A tyrosine on one of the target's helices sits in the middle of this binding site, with leucine and isoleucine side chains nearby. The target is a Phage-Barnase-EndoU-ColicinE5/D-RelE like nuclease 3 domain-containing protein, and its partner is a 74-residue minibinder.

Target: MGKTFYSKRRTTCKSRQKKKHINQMSTQELLHCKNLLQYSLIINDKFILTKHTKDKLKTFLNLGKLKGMIYSDSFNLDNIIEYNETVLGENTYKRVLVRHPEIVTVENQVCYQYCVIEIQTGKIITVYYNKTHDSHKTLDLSYYDESLKIIKR

Starting binder: MIETKSFEKNGITYSYTLDGNTIISVSIDDPDPDAARKEKDYLQSIFKRLKGKNKELTDQEIDIVLDIWVELYR

Folding the sequences together gives this model.
Amino acid sequence: MGKTFYSKRRTTCKSRQKKKHINQMSTQELLHCKNLLQYSLIINDKFILTKHTKDKLKTFLNLGKLKGMIYSDSFNLDNIIEYNETVLGENTYKRVLVRHPEIVTVENQVCYQYCVIEIQTGKIITVYYNKTHDSHKTLDLSYYDESLKIIKR
Amino acid sequence: MIETKSFEKNGITYSYTLDGNTIISVSIDDPDPDAARKEKDYLQSIFKRLKGKNKELTDQEIDIVLDIWVELYR
């Protein structure tokens, strides 16, 4: 497992990407992220792995269980970890980081799988693995924008 | 049964026509007719694809699609 759930990245230098952590979201914002994920499944019918994601997989990624969780009436909002926006030209791409419901074994360690889902395209842009027993490093909220508006009314 | 429903978001009225639980057309009351035509064409292409898959949506799913669509493209 190369990275913890929280890691320092070069994203701090990108003015075109803004993100908000679950610890900064209201229940209403979490419900909106759930709606974004459901919209993505309805429009795109299925999630698609990018080549980058396929290359990063360390074990089987069960897309059926991911769909089942997202569409469930009992979808646990604690599985929504992060919302981000990436501006590319005139388009704003919305992405949601979701913890997969299936715990997996990677290199003899029990891990959670985390998927970054791009809403408009239904693409899983990347995946991460963190040990379930690992104590998370201190979350540094300075890399997140608490003022980011998730709900565009 | 053919039904037409509407909602308003950001001053723009969206109307959609249902055949049962399948959306078969969308109209948009936007004072910019070129923007409205482009948006209508794209929405209709999505719903034609869903209809081609014989996918029926619940009322809640229809609300989600239209609400998020407007957010993404307005």
């Amino acid at each position: 497992m190369g990275k913890t759930f929280y890691s320092k990245r070069r994203t701090t230098c990108k003015s075109r990407q803004k993100k908000k952590h679950i610890n900064q979201m209201s229940t209403q914002e979490l419900l909106h992220c759930k709606n974004l994920l459901q919209y993505s499944l309805i429009i795109n019918d299925k999630f698609i792995l990018t080549k980058h994601t396929k290359d990063k997989l360390k074990t089987f990624l069960n897309l059926g269980k991911l769909k089942g969780m997202i569409y469930s009436d009992s979808f646990n909002l604690d599985n929504i970890i992060e919302y981000n926006e990436t501006v590319l030209g005139e388009n704003t791409y919305k992405r949601v980081l979701v913890r997969h419901p299936e715990i997996v074994t990677v290199e003899n360690q029990v891990c959670y799988q985390y998927c970054v889902i791009e809403i408009q395209t239904g693409k899983i842009i990347t995946v991460y693995y963190n040990k379930t027993h690992d104590s998370h490093k201190t979350l540094d909220l300075s890399y997140y924008d608490e003022s980011l508006k998730i709900i565009k009314r | 049964m053919i039904e037409t429903k509407s909602f308003e978001k950001n001053g723009i009225t969206y109307s959609y026509t249902l055949d049962g639980n399948t959306i078969i057309s969308v109209s948009i009351d936007d004072p910019d007719p070129d923007a409205a035509r482009k948006e209508k064409d794209y929405l209709q292409s999505i719903f034609k694809r869903l209809k081609g898959k014989n996918k029926e949506l619940t009322d809640q799913e229809i609300d989600i699609v239209l609400d998020i669509w407007v957010e993404l493209y307005r």

Nothing here is measured in a lab: every structure and outcome is a computed prediction. Each step mutates the reference, meaning the best binder so far, and mutations carry forward only if they improve on it.

Problem: Does alanine in place of both Ile2 and Ile68 help or hurt? Ile2, in the first strand, has no lasting target contact; Ile68, in the second helix, rests against target Leu36 and Tyr39.

Solution: It hurts predicted binding. Ala68 keeps only Tyr39, and binder Glu71 loses its hydrogen bond and salt bridge. Alanine may be too small at 68, though neither mutation is tested alone.

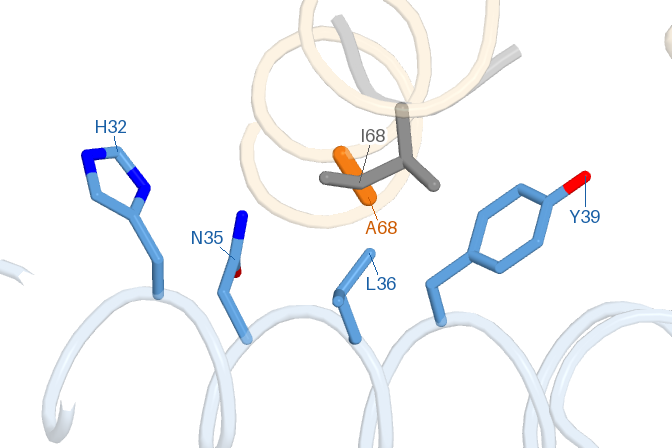
Alanine (orange) in place of Ile68 (gray), with target Leu36 and Tyr39 (blue). Dashes in these pictures mark polar contacts in a single prediction; the text goes by what most predictions agree on, which may be fewer bonds.

Problem: What happens with lysine in place of Glu71 and isoleucine in place of Tyr73, both in the second helix? Glu71 hydrogen-bonds to target His32, salt-bridges Lys94 and touches Lys152; Tyr73 grazes target Tyr39 and Gln120.

Solution: Predicted binding drops sharply, and the binder cannot be placed reliably. Repulsion between the new lysine and target Lys94 plausibly contributes.

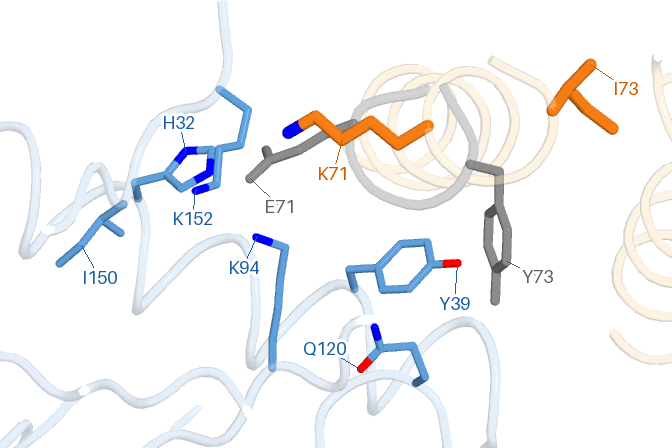
Lysine and isoleucine in place of Glu71 and Tyr73, overlaid on the earlier pose, near target Tyr39 and Lys94.

Problem: Is glutamate in place of Tyr42 better, worse or the same? This first-helix tyrosine makes no consistent target contact.

Solution: Far better, by prediction, and this becomes the reference. Glu42 has no regular partner either. Binder Leu50 now meets target Ile42, and binder Glu71 leaves target Lys152, but these shifts hardly explain the gain.

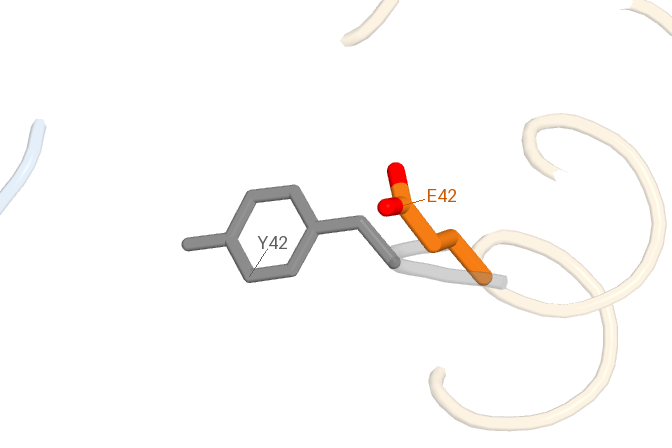
Glutamate in place of Tyr42, with no target residue near enough to draw.

Problem: Do methionine in place of Ile64 and aspartate in place of Glu71 tighten or loosen the modelled complex? Ile64, in the second helix, lies against target Asn35 and Tyr39; Glu71 holds target His32 and Lys94.

Solution: They loosen the modelled complex. Met64 adds target Gln38. Asp71 keeps the salt bridge and touches target Lys152 but misses His32, perhaps because it is shorter.

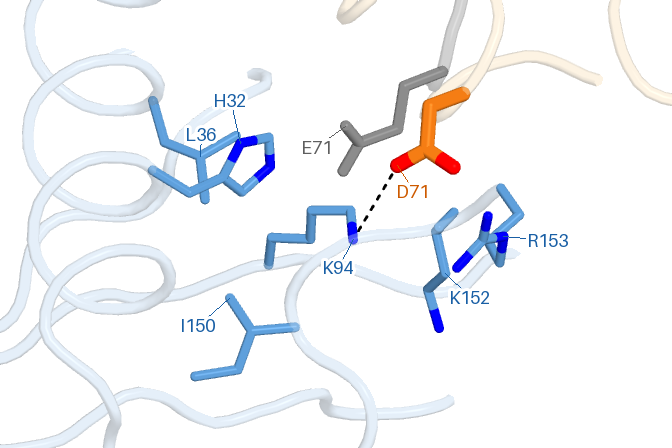
Aspartate in place of Glu71, near target His32, Lys94 and Lys152.

Problem: Would one anticipate a change with phenylalanine in place of Ile68, which currently touches target Asn35, Leu36 and Tyr39?

Solution: Yes, much weaker binding is predicted. The ring adds target His32, but binder Val65 loses target Tyr39, and binder Lys55 loses its hydrogen bond to the target's Ile42 backbone. The extra bulk probably disturbs the fit.

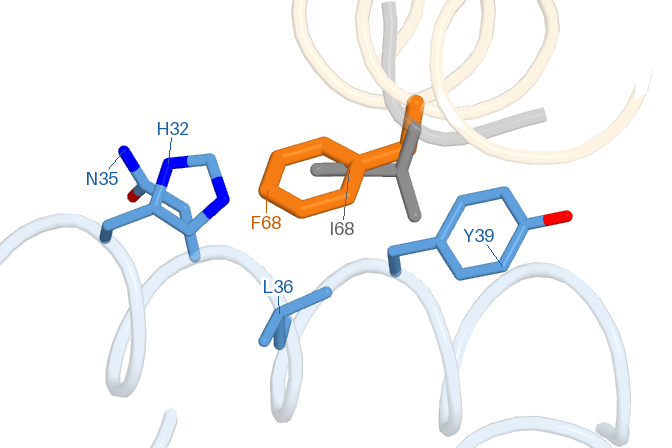
Phenylalanine in place of Ile68, beside target His32, Leu36 and Tyr39.

Problem: Where does phenylalanine in place of Leu72 leave the binder? This second-helix leucine nestles among target Tyr39, Lys94 and Gln120.

Solution: Behind the reference in predicted binding. Phe72 also reaches target Leu36 and Ile119, but binder Ile68 and Glu71 each lose some packing, suggesting that the ring crowds its neighbours.

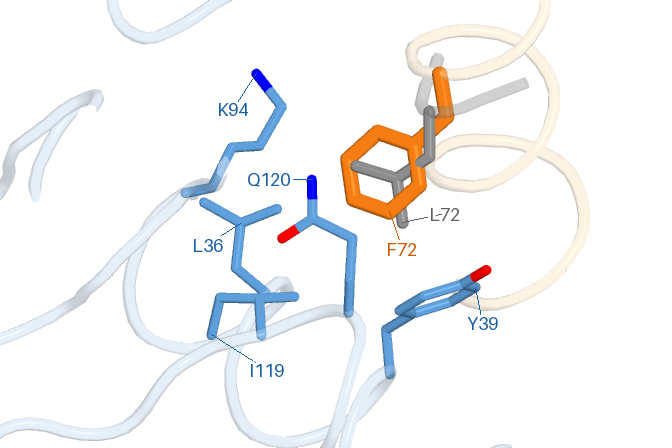
Phenylalanine in place of Leu72, among target Leu36, Tyr39 and Ile119.

Problem: Does aspartate in place of Glu71 help or hurt alongside phenylalanine in place of Leu72? Between them, the originals contact target His32, Tyr39, Lys94 and Gln120.

Solution: The pair hurts predicted binding. Asp71 keeps the salt bridge and trades His32 for backbone hydrogen bonds to target Lys152 and Arg153, while Phe72 adds target Leu36. These new contacts apparently cannot make up for the altered fit.

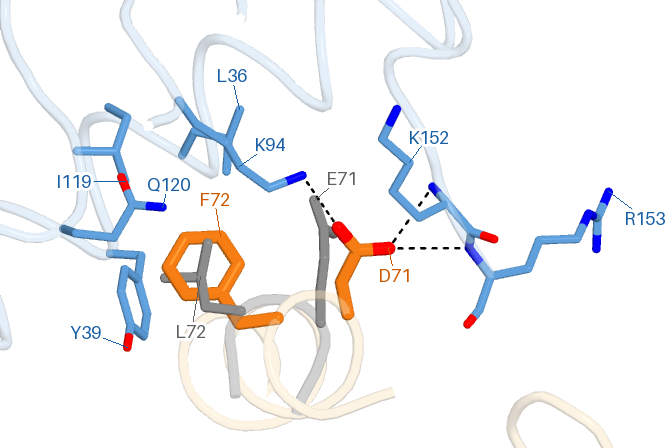
Aspartate and phenylalanine in place of Glu71 and Leu72, near target Tyr39, Lys94 and Arg153.

Problem: What happens with alanine in place of Leu72, the neighbour of target Tyr39, Lys94 and Gln120?

Solution: Computed binding decreases greatly. Ala72 keeps none of those contacts, so a methyl group is probably too small for this space.

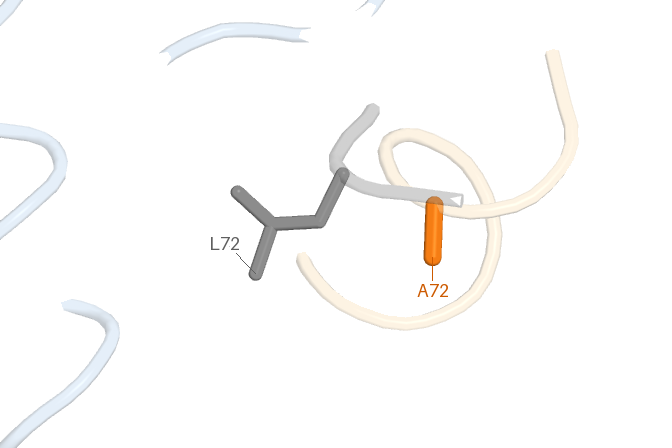
Alanine in place of Leu72, the old binder overlaid on the new pose, with no target residue in drawing range.

Problem: Is the binder better, worse or the same with tyrosine in place of Trp69 and serine in place of Glu71? Trp69, in the second helix, leans on target Tyr39; Glu71 links target His32 and Lys94.

Solution: Far worse, by prediction, with no dependable arrangement of the complex. Serine's lack of charge and reach may matter, as may the smaller ring at 69.

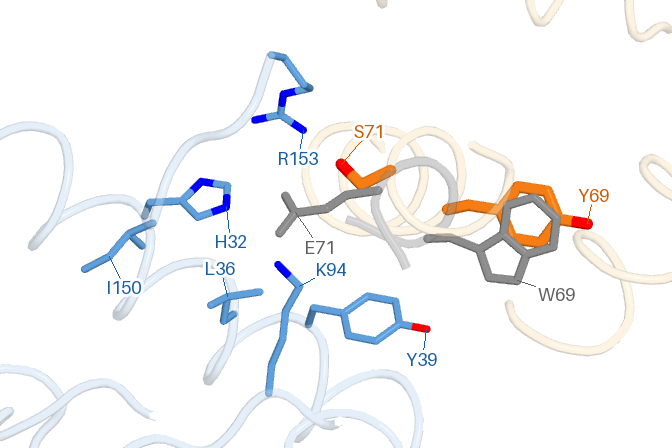
Tyrosine and serine in place of Trp69 and Glu71, overlaid on the earlier pose, near target His32, Tyr39 and Lys94.

Problem: Do leucine in place of Ile64 and glutamine in place of Leu72 tighten or loosen the modelled complex? Both originals touch target Tyr39, with Ile64 also on Asn35 and Leu72 on Lys94 and Gln120.

Solution: They loosen the modelled complex. Leu64 adds target Gln38, and Gln72 hydrogen-bonds to Tyr39 and Gln120. Those bonds may not repay the lost hydrophobic packing, though either mutation could be responsible.

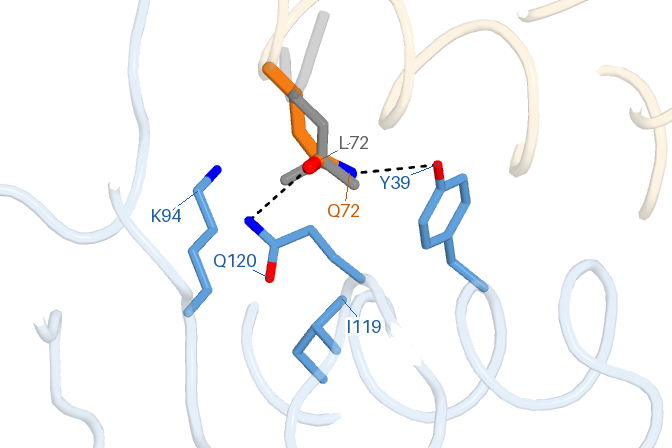
Glutamine in place of Leu72, beside target Tyr39 and Gln120.

Problem: Would one anticipate a change with glutamine in place of Ile64 and tryptophan in place of Glu71? Ile64 meets target Asn35 and Tyr39; Glu71 meets target His32 and Lys94.

Solution: Yes, far weaker binding is predicted, and no trustworthy pose emerges. Making a hydrophobic contact polar and replacing an acid with a large ring could both contribute.

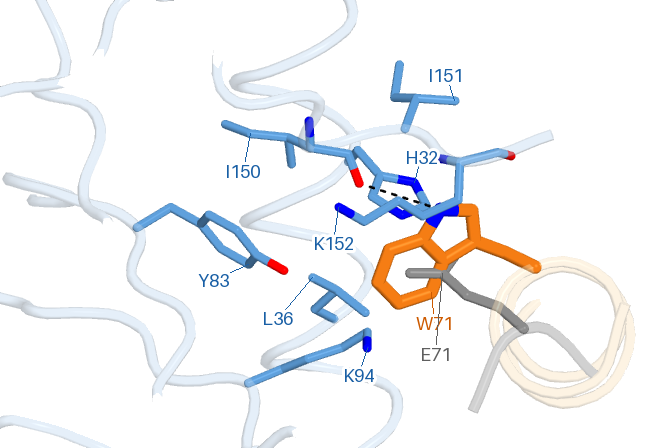
Tryptophan in place of Glu71, near target His32, Tyr83 and Lys94.

Problem: Where does the binder stand with aspartate in place of Leu72, which sits against target Tyr39, Lys94 and Gln120?

Solution: Far behind the reference in predicted binding. Asp72 forms a salt bridge with Lys94 but loses the other two partners. Charge pairing seems a poor substitute for leucine's nonpolar surface.

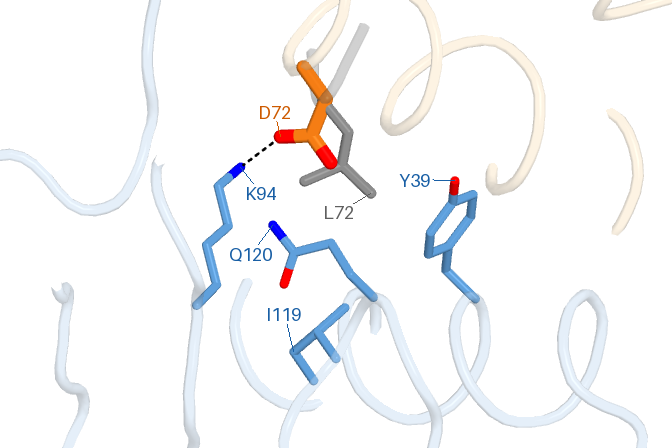
Aspartate in place of Leu72, near target Tyr39 and Lys94.

Problem: Does glutamine in place of Glu71, the partner of target His32 and Lys94, help or hurt?

Solution: It hurts predicted binding. Gln71 keeps the His32 hydrogen bond but loses Lys94. Because glutamine is nearly the same size as glutamate, the missing charge is the likely cause.

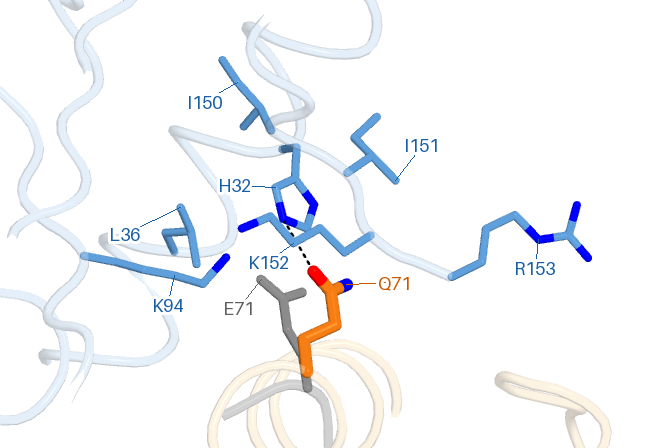
Glutamine in place of Glu71, near target His32 and Lys94.

Problem: What happens with serine in place of Asp67 and phenylalanine in place of Ile68? Asp67 only brushes target His32; its helical neighbour Ile68 contacts target Asn35, Leu36 and Tyr39.

Solution: Predicted binding decreases. Ser67 makes no lasting contact. Phe68 again adds His32, while binder Lys55 and Glu71 lose their hydrogen bonds to the target, consistent with crowding by the ring.

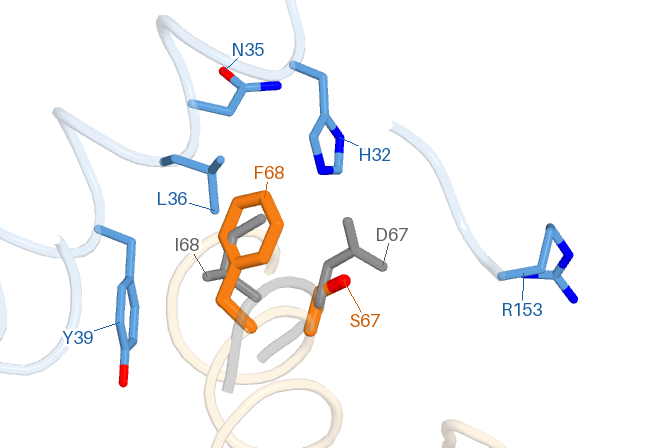
Serine and phenylalanine in place of Asp67 and Ile68, near target His32 and Tyr39.

Problem: Is the binder better, worse or the same with valine in place of Ile68 and glutamine in place of Arg74? Ile68 touches target Asn35, Leu36 and Tyr39; Arg74, at the chain's end, has no regular partner.

Solution: Better, by prediction, and both mutations join the reference. Val68 keeps Leu36 and Tyr39, and Gln74 stays unengaged. Binder Ile46 and Leu50 gain target Ile43, and binder Ile64 gains target Gln38, though binder Arg49 loses a hydrogen bond. Valine may let the helices settle more snugly, but its effect is not isolated.

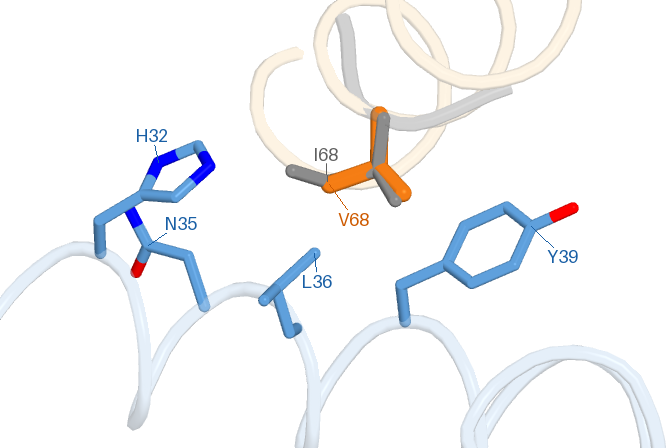
Valine in place of Ile68, beside target Leu36 and Tyr39.

Problem: Do tyrosine in place of Phe47 and threonine in place of Ile64 tighten or loosen the modelled complex? Phe47, in the first helix, skims target Ile43; Ile64 covers target Asn35, Gln38 and Tyr39.

Solution: They loosen the modelled complex greatly, leaving the binder's position uncertain. The smaller, more polar threonine may pack poorly, or the added hydroxyl at 47 may disturb the fold.

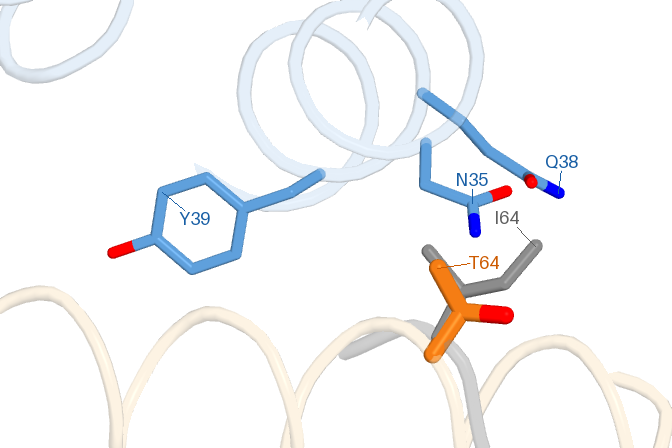
Threonine in place of Ile64, near target Asn35, Gln38 and Tyr39.

Problem: Where does the binder stand with valine in place of Leu50 and lysine in place of Glu61? Leu50, in the first helix, touches target Ile42 and Ile43; Glu61, in the second, touches Ile42.

Solution: Far behind the reference in predicted binding. Both new residues keep those partners, but binder Ile46 loses Ile43 and binder Leu57 loses Ile42. The shorter side chain or the reversed charge may unsettle this cluster.

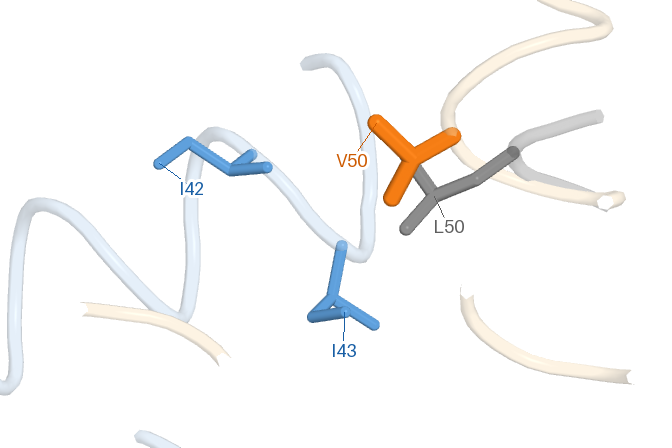
Valine in place of Leu50, beside target Ile42 and Ile43.

The best design comes from step 15 and carries glutamate in place of Tyr42, valine in place of Ile68 and glutamine in place of Arg74. Its interface is modelled with confidence, and it is predicted to bind far better than the start.

Final binder: MIETKSFEKNGITYSYTLDGNTIISVSIDDPDPDAARKEKDELQSIFKRLKGKNKELTDQEIDIVLDVWVELYQ

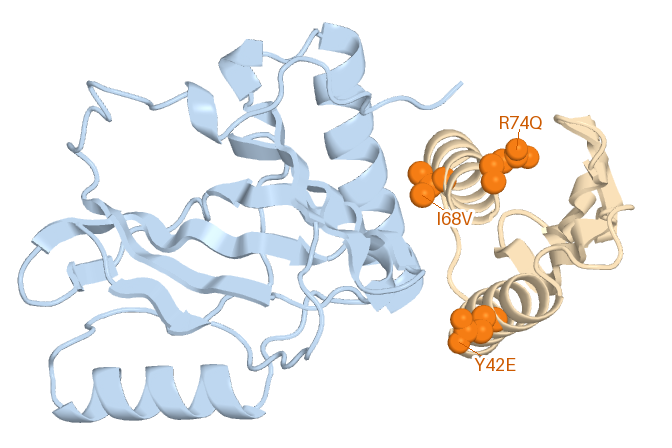
The final complex, with the target pale blue, the binder pale orange and the changed side chains as orange spheres.

The predictions favor a row of medium-sized aliphatic side chains along target Tyr39, supplied by binder Ile64, Val65, Val68 and Leu72. Binder Ile46, Leu50 and Leu57, helped by Glu61, cover the target's Ile42 and Ile43. Charged anchors flank this packing: binder Lys53 and Lys55 pair with target Asp45, and binder Glu71 appears to have both the charge for target Lys94 and the reach for His32. Glutamate is also favored at binder position 42, for reasons the contacts do not reveal.

The same predictions argue against phenylalanine at binder positions 68 and 72, a tiny or acidic residue at 72, and removing the charge at 71. Alanine at 68, polar residues at 64, and valine at 50 with lysine at 61 also look risky, though that evidence comes only from paired mutations.